User: The target is a RimJ/RimL family protein N-acetyltransferase from Nocardioides aurantiacus.

Target sequence: MADLDGVPWPPAPIRTPRLLLRRPAASDRDGVIELLCSEAATRYLGGPQSRADLSLTLPQGPTGRPGVFTIEANRQFVGTVSFDRRDASRPGHVRASGLEIEVSYAVLPDELGNGYGAEALAGALGWVAQVMPREPVVLCTQTANRASMRVAEQAGFLEVARFEEFDAEQWFGVRQPEGATA

Starting minibinder: MTKEELKEEIKKLGEKFIDREFKPEELEEAKEVLDNFLKFVDKLPKGFSKRSPLTLLRIFLMFVGKK

Structure prediction before any mutation:
Amino acid sequence: MADLDGVPWPPAPIRTPRLLLRRPAASDRDGVIELLCSEAATRYLGGPQSRADLSLTLPQGPTGRPGVFTIEANRQFVGTVSFDRRDASRPGHVRASGLEIEVSYAVLPDELGNGYGAEALAGALGWVAQVMPREPVVLCTQTANRASMRVAEQAGFLEVARFEEFDAEQWFGVRQPEGATA
Amino acid sequence: MTKEELKEEIKKLGEKFIDREFKPEELEEAKEVLDNFLKFVDKLPKGFSKRSPLTLLRIFLMFVGKK
Repeated sequence: MADLDGVPWPPAPIRTPRLLLRRPAASDRDGVIELLCSEAATRYLGGPQSRADLSLTLPQGPTGRPGVFTIEANRQFVGTVSFDRRDASRPGHVRASGLEIEVSYAVLPDELGNGYGAEALAGALGWVAQVMPREPVVLCTQTANRASMRVAEQAGFLEVARFEEFDAEQWFGVRQPEGATA
Repeated sequence: MTKEELKEEIKKLGEKFIDREFKPEELEEAKEVLDNFLKFVDKLPKGFSKRSPLTLLRIFLMFVGKK
């Protein structure tokens, strides 16, 4: 089992033209609750949760775990970008051992039309290419989420599979490290 | 897939993630978060299983550990 081995955590914040990708902080709690309550933001991620239940059950604030960035625009929480190792027992892999670096993101609905998901993804991918330059990165999203597939394609992911997982057809793409050949 | 089948798959993958990513002193808190997340799955409307719930679980797990 491995996280992002050898990468110091937390890294320096990642800056893009409009965004800061930073360590999650306790002050993000209300933004995270808004994200989890939003039908629009969670439409392809499992659906919205009850605000009342979240307010009662979530701890007072996120702790800044390895692999997770808060996306900030204009000093406001707008979402998250995270990296993980893809579990070998799931469908969708580009190597037999699995454990590919997998990226995902979620953005608040008020920010969905601003291109923040694409900008955050590009910034995060630039960072991972520097700290893990020989690792492919994978991304999995529902085929019903056409915006997410377009964002992934614009960020350099190429489709390598489709499969059923969680009763939905999934799009699975890879971004190869520089110097890799097809 | 039924809600029970979905919960079992989330629990399996969630426990693997927790065992891989969390320190020994964090495990009890992380497993409690996973258990609470599974209770949210019980309350979800029909059709939840057509989604990818692991991203949401990962967001819940942001709350585990020292500040």

Advisor: All structures and binding effects here are computed predictions, not measurements.

User: What does editing the binder's Ser52 to Asn do?

Advisor: It ranks far higher and becomes the parent. Ser52, in the loop before helix 3, only grazes target Leu45, Arg90 and Phe166, whereas Asn52 forms a backbone hydrogen bond with target Tyr44. Since that bond uses the main chain, the gain may come from how the loop settles.

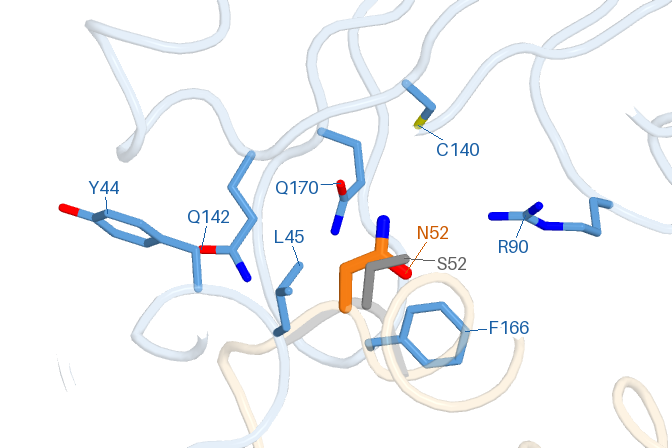
Ser52 to Asn near target Tyr44, Leu45 and Phe166, with the old side chain gray, the new one orange and target residues blue. Dashes in these pictures mark polar contacts in a single prediction; a bond that most other predictions lack is treated as absent in the text.

User: What about Arg51 to Gly, Phe60 to Gln and Lys67 to Pro together?

Advisor: This set is expected to enhance affinity, and all three edits enter the parent. Gly51 trades arginine's contact with target Gly46 for a backbone hydrogen bond to target Gln170. On helix 3, Gln60 keeps phenylalanine's contacts with target Leu36 and Leu58, while its amide hydrogen-bonds to target Gln49. Terminal Pro67 adds only faint contact. No edit can be credited alone.

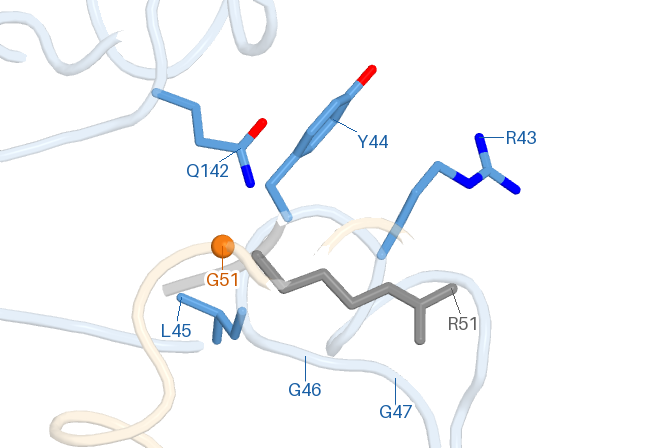
Arg51 to Gly beside target Tyr44, Leu45 and Gly46.

User: And Phe48 to Tyr?

Advisor: The ranking is about level, so the parent stays. Phe48 skims target Gly46 from its loop, while tyrosine lies against target Glu39 and Gly46 through Pro48. The broader contact brings no evident benefit.

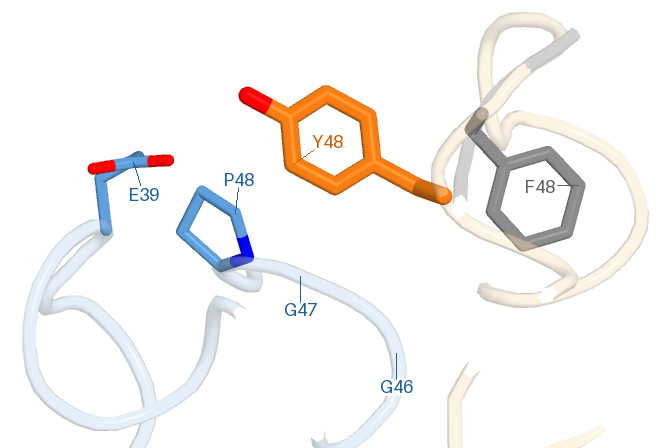
Phe48 to Tyr with target Glu39, Gly46, Gly47 and Pro48.

User: How does a round with Ser49 to Ile, Pro53 to Gly and Arg58 to Lys fare?

Advisor: Predicted affinity hardly moves, and the parent is kept. Ile49 exchanges a hydrogen bond to target Gln142 for contact with target Gly46, and Gly53 loses most of proline's contact with target Phe166. On helix 3, Lys58 preserves the salt bridges to target Asp84 and Glu102, suggesting that either positive side chain suits this acidic patch.

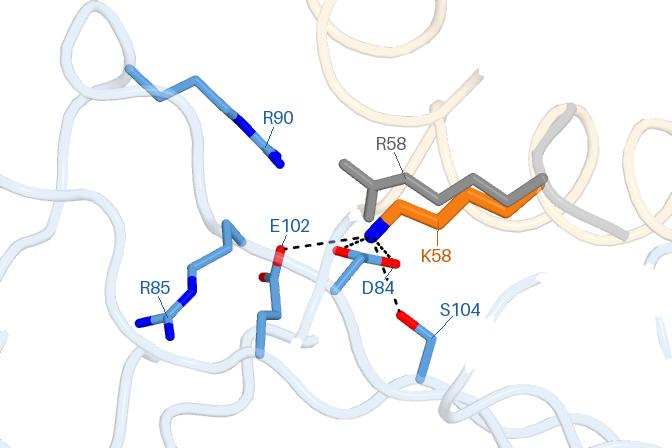
Arg58 to Lys near target Asp84, Glu102 and Ser104.

User: Suppose we combine Gly51 to Phe, Met62 to Leu and Phe63 to Asp?

Advisor: That is expected to hurt greatly, and the edits are dropped. No reliable bound arrangement emerges, so only the old contacts offer clues. Met62, ending helix 3, rests against target Pro24, Val68 and Thr80, and Phe63 nestles among target Asp28, Arg29, Val32 and Leu58. Aspartate would replace a large nonpolar ring with a charge, though the other edits may also contribute.

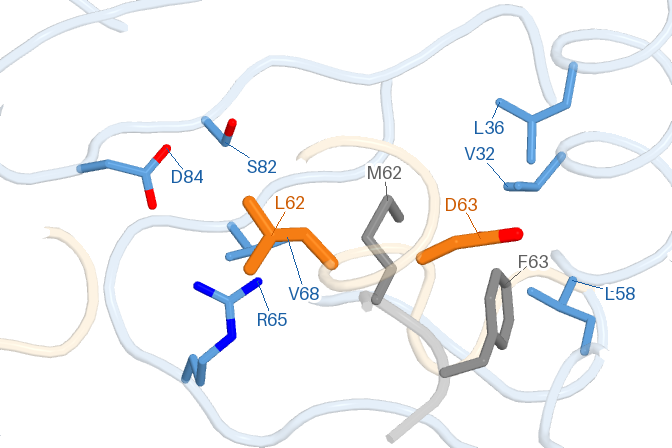
Phe63 to Asp and Met62 to Leu, laid onto the parent's pose, near target Val32, Leu58 and Val68.

User: What happens with Phe22 to Asp, Glu29 to Gln and Phe63 to Lys?

Advisor: The design ranks far lower and is set aside. Asp22 loses the ring's contact with target Arg65, and Gln29 on helix 2 loosens from target Pro59. Lys63 leaves the site around target Val32 and Leu58, merely brushing target Ala25, Pro62 and Thr63. Losing both aromatic contacts is a plausible cause.

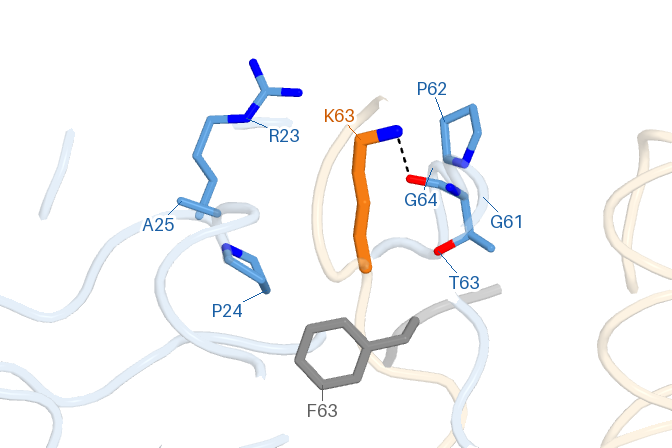
Phe63 to Lys near target Ala25, Pro62 and Thr63.

User: And Glu21 to Asp, Gln60 to Tyr and Phe63 to Trp?

Advisor: Together they are expected to reduce affinity sharply, so the parent stands. Asp21 on helix 1 makes little contact. Tyr60 hydrogen-bonds to target Thr57 instead of Gln49. Trp63 occupies phenylalanine's site but lacks its backbone bond to target Gly61, and binder helix 2 loses contact with target Pro59. The bulkier rings may displace their neighbours.

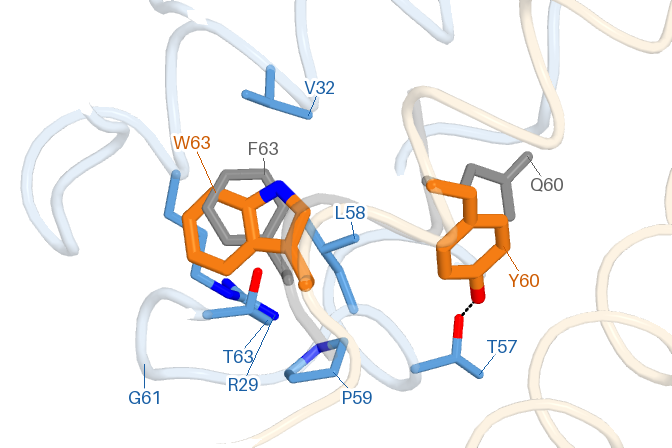
Phe63 to Trp and Gln60 to Tyr among target Val32, Thr57, Leu58 and Pro59.

User: What about Leu6 to Ile alone?

Advisor: It ranks about the same and is not adopted. Leu6 on helix 1 leans on target Phe166, which isoleucine only just reaches, so that contact seems to matter little.

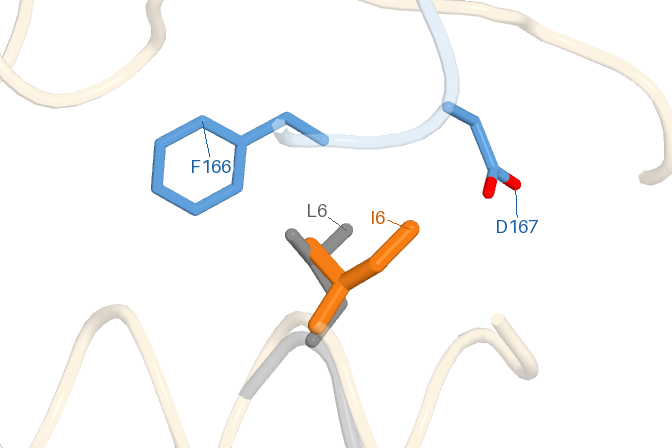
Leu6 to Ile beside target Phe166 and Asp167.

User: How do Phe37 to Met, Lys50 to Arg and Pro53 to Glu do?

Advisor: They rank lower and are not kept. Met37 on helix 2 largely gives up target Gln49, and binder Gln60 loses its hydrogen bond to that residue too. Arg50, like lysine, makes only light contacts. Glu53 leaves target Phe166 for a backbone bond with target Leu45. The weakened hold on Gln49 may explain the decline.

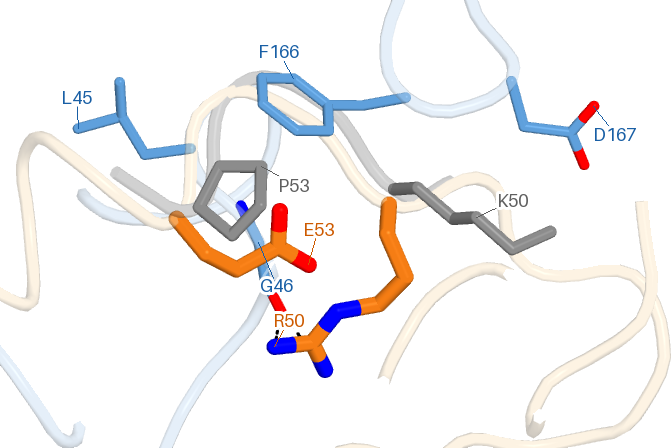
Lys50 to Arg and Pro53 to Glu near target Leu45, Gly46 and Phe166.

User: What follows from Glu29 to Lys, Leu56 to Phe and Phe63 to Tyr?

Advisor: A large drop in affinity is predicted, leaving the parent unchanged. Lys29 loses target Pro59. Phe56 on helix 3 keeps target Thr42 and Leu45 and reaches target Leu36 and Ala106. Tyr63 retains target Val32 but loses Asp28, Arg29, Leu58 and the Gly61 backbone bond. Its hydroxyl may fit poorly, though this round cannot isolate that.

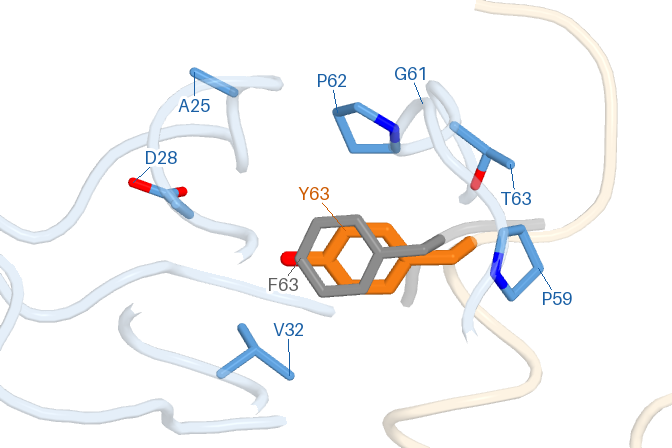
Phe63 to Tyr near target Asp28, Val32, Pro59 and Gly61.

User: And Glu21 to Asp, Leu54 to Tyr and Leu56 to Gln?

Advisor: Little change is expected, and the parent remains. Asp21 stays near the like charge of target Asp3, and Tyr54 loosens leucine's contacts with target Arg90 and Phe166. Gln56 still meets target Thr42 and Leu45, adding hydrogen bonds to target Gln49 and the Leu45 and Gly47 backbone. Gains and losses may cancel.

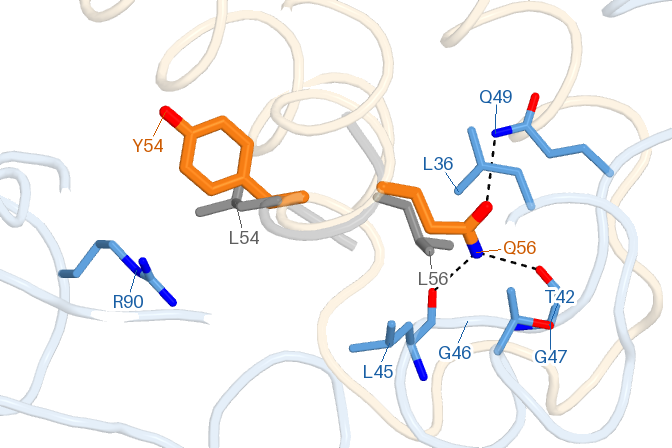
Leu56 to Gln and Leu54 to Tyr with target Thr42, Leu45, Gln49 and Arg90.

User: What about Phe17 to Lys, Phe40 to Glu and Phe48 to Thr?

Advisor: This combination is expected to hurt and is discarded. Lys17 on helix 1 gains a salt bridge to target Asp84 but loses the ring's contact with target Arg65. Glu40 on helix 2 hydrogen-bonds to the target's Ser50 backbone, yet loses Pro48 and sits near negative Asp53. Thr48 remains peripheral. The new polar bonds apparently fail to repay the lost aromatic packing.

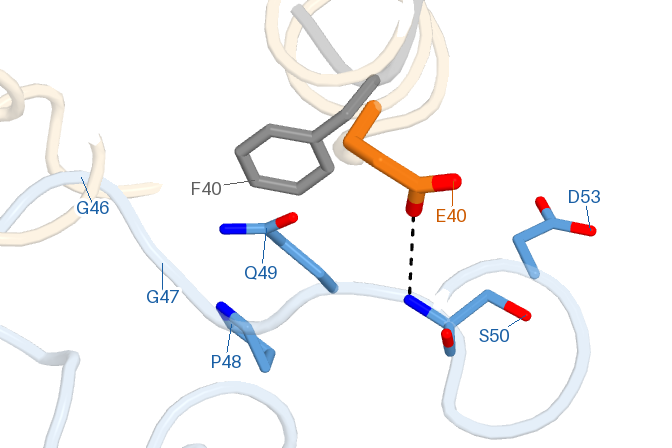
Phe40 to Glu near target Pro48, Gln49, Ser50 and Asp53.

User: What does Leu56 to Glu do by itself?

Advisor: It ranks level with the parent, which is retained. Glutamate keeps leucine's contacts with target Thr42, Leu45 and Gly46, and hydrogen-bonds to target Gln49 and the Gly46 and Gly47 backbone. Those bonds may just offset the cost of taking a charge out of water.

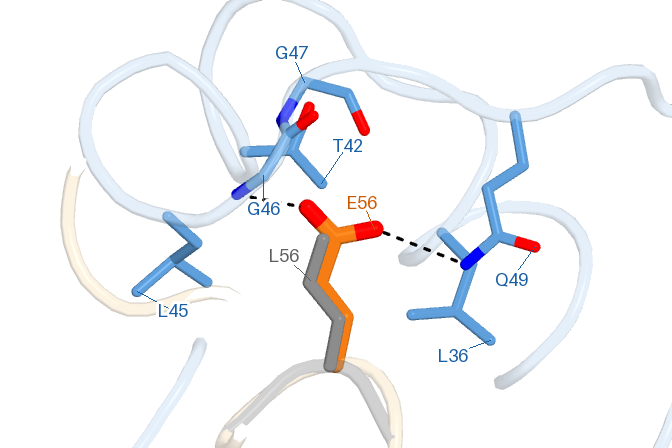
Leu56 to Glu among target Thr42, Leu45, Gly46, Gly47 and Gln49.

User: And Asn52 to Leu?

Advisor: No real shift in affinity is predicted, so Asn52 stays. In this parent it touches target Tyr44 and its surroundings only lightly, while leucine settles against target Cys140 and Gln170. The earlier gain over serine therefore seems not to require an amide.

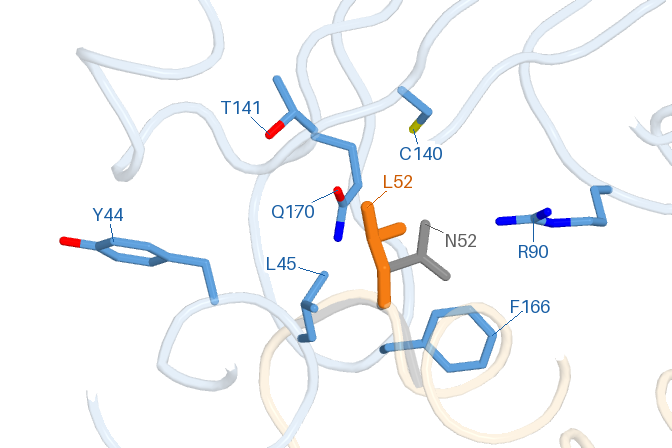
Asn52 to Leu near target Tyr44, Cys140 and Gln170.

User: How does Ser49 to Asp compare?

Advisor: It is expected neither to help nor to hurt, and is not carried forward. This loop residue swaps its hydrogen bond to target Gln142 for backbone bonds with target Arg43 and Gly46. Meanwhile, binder Lys43 loses its salt bridge to target Asp53, so the trade may be even.

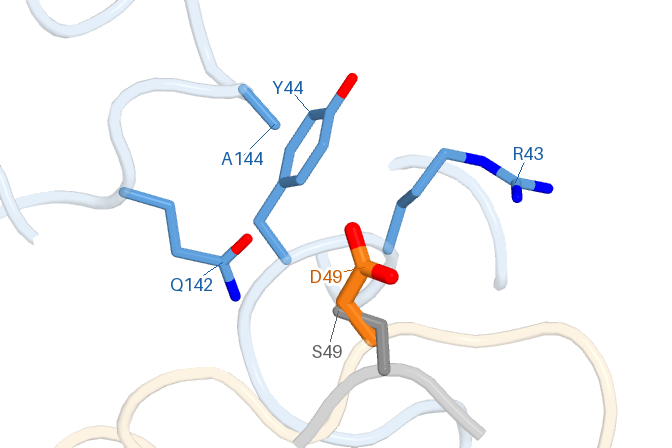
Ser49 to Asp near target Arg43, Tyr44 and Gln142.

User: What about Glu9 to Ile, Leu54 to Phe and Val64 to Ala?

Advisor: These are expected to help, and all three join the parent. Ile9, like glutamate, only grazes target Phe166. Phe54 keeps leucine's contact with that ring while leaving target Arg90, and binder Met1 and Ile10 now meet Phe166 too. Near the C terminus, Ala64 replaces valine's faint contacts with a backbone bond to target Gly61, as binder Phe63 loses its own. Either region could supply the gain.

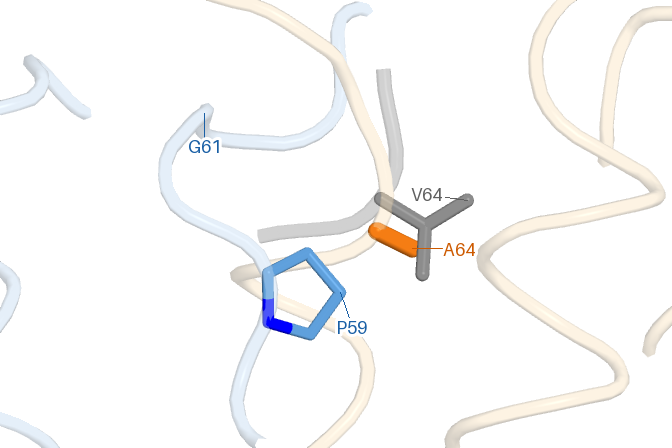
Val64 to Ala beside target Pro59 and Gly61.

User: Which design is best overall, and what does this target want?

Advisor: The latest parent, which ranks far higher than the start. It carries Glu9 to Ile, Arg51 to Gly, Ser52 to Asn, Leu54 to Phe, Phe60 to Gln, Val64 to Ala and Lys67 to Pro.

Final sequence: MTKEELKEIIKKLGEKFIDREFKPEELEEAKEVLDNFLKFVDKLPKGFSKGNPFTLLRIQLMFAGKP

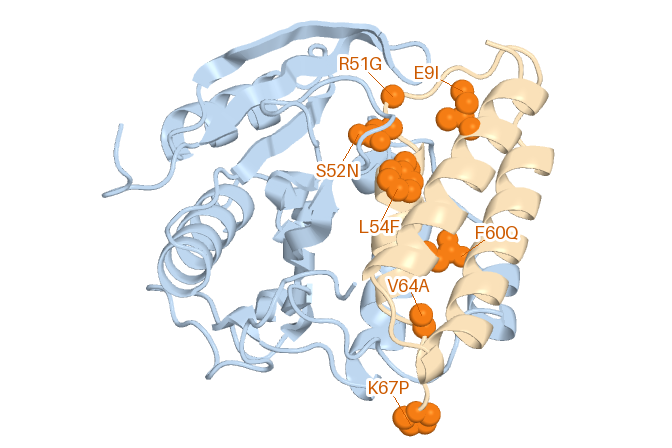
The final complex, with the target pale blue, the binder pale orange and side chains that differ from the start as orange spheres.

The predictions favor Phe at binder position 63, against target Arg29, Val32 and Leu58, with Met62 beside it on target Val68 and Thr80. Every design replacing Phe63 ranks far lower, even with another aromatic, although each carries other edits too.

They also favor nonpolar side chains around target Phe166, including binder Ile10 and Phe54, a positive residue at binder 58 for target Asp84 and Glu102, and binder Gln60 bonding to target Gln49. Asn or Leu is preferred over Ser at binder 52, while Gly51 and Ala64 make backbone bonds in the best design. Binder 56 accepts Leu, Gln or Glu along target Leu45.

The changes to avoid are those that replace Phe63 and, more tentatively, those that strip the rings from binder 17, 22, 37 and 40. Extra contacts at binder 48 or 49 bring no predicted gain on their own.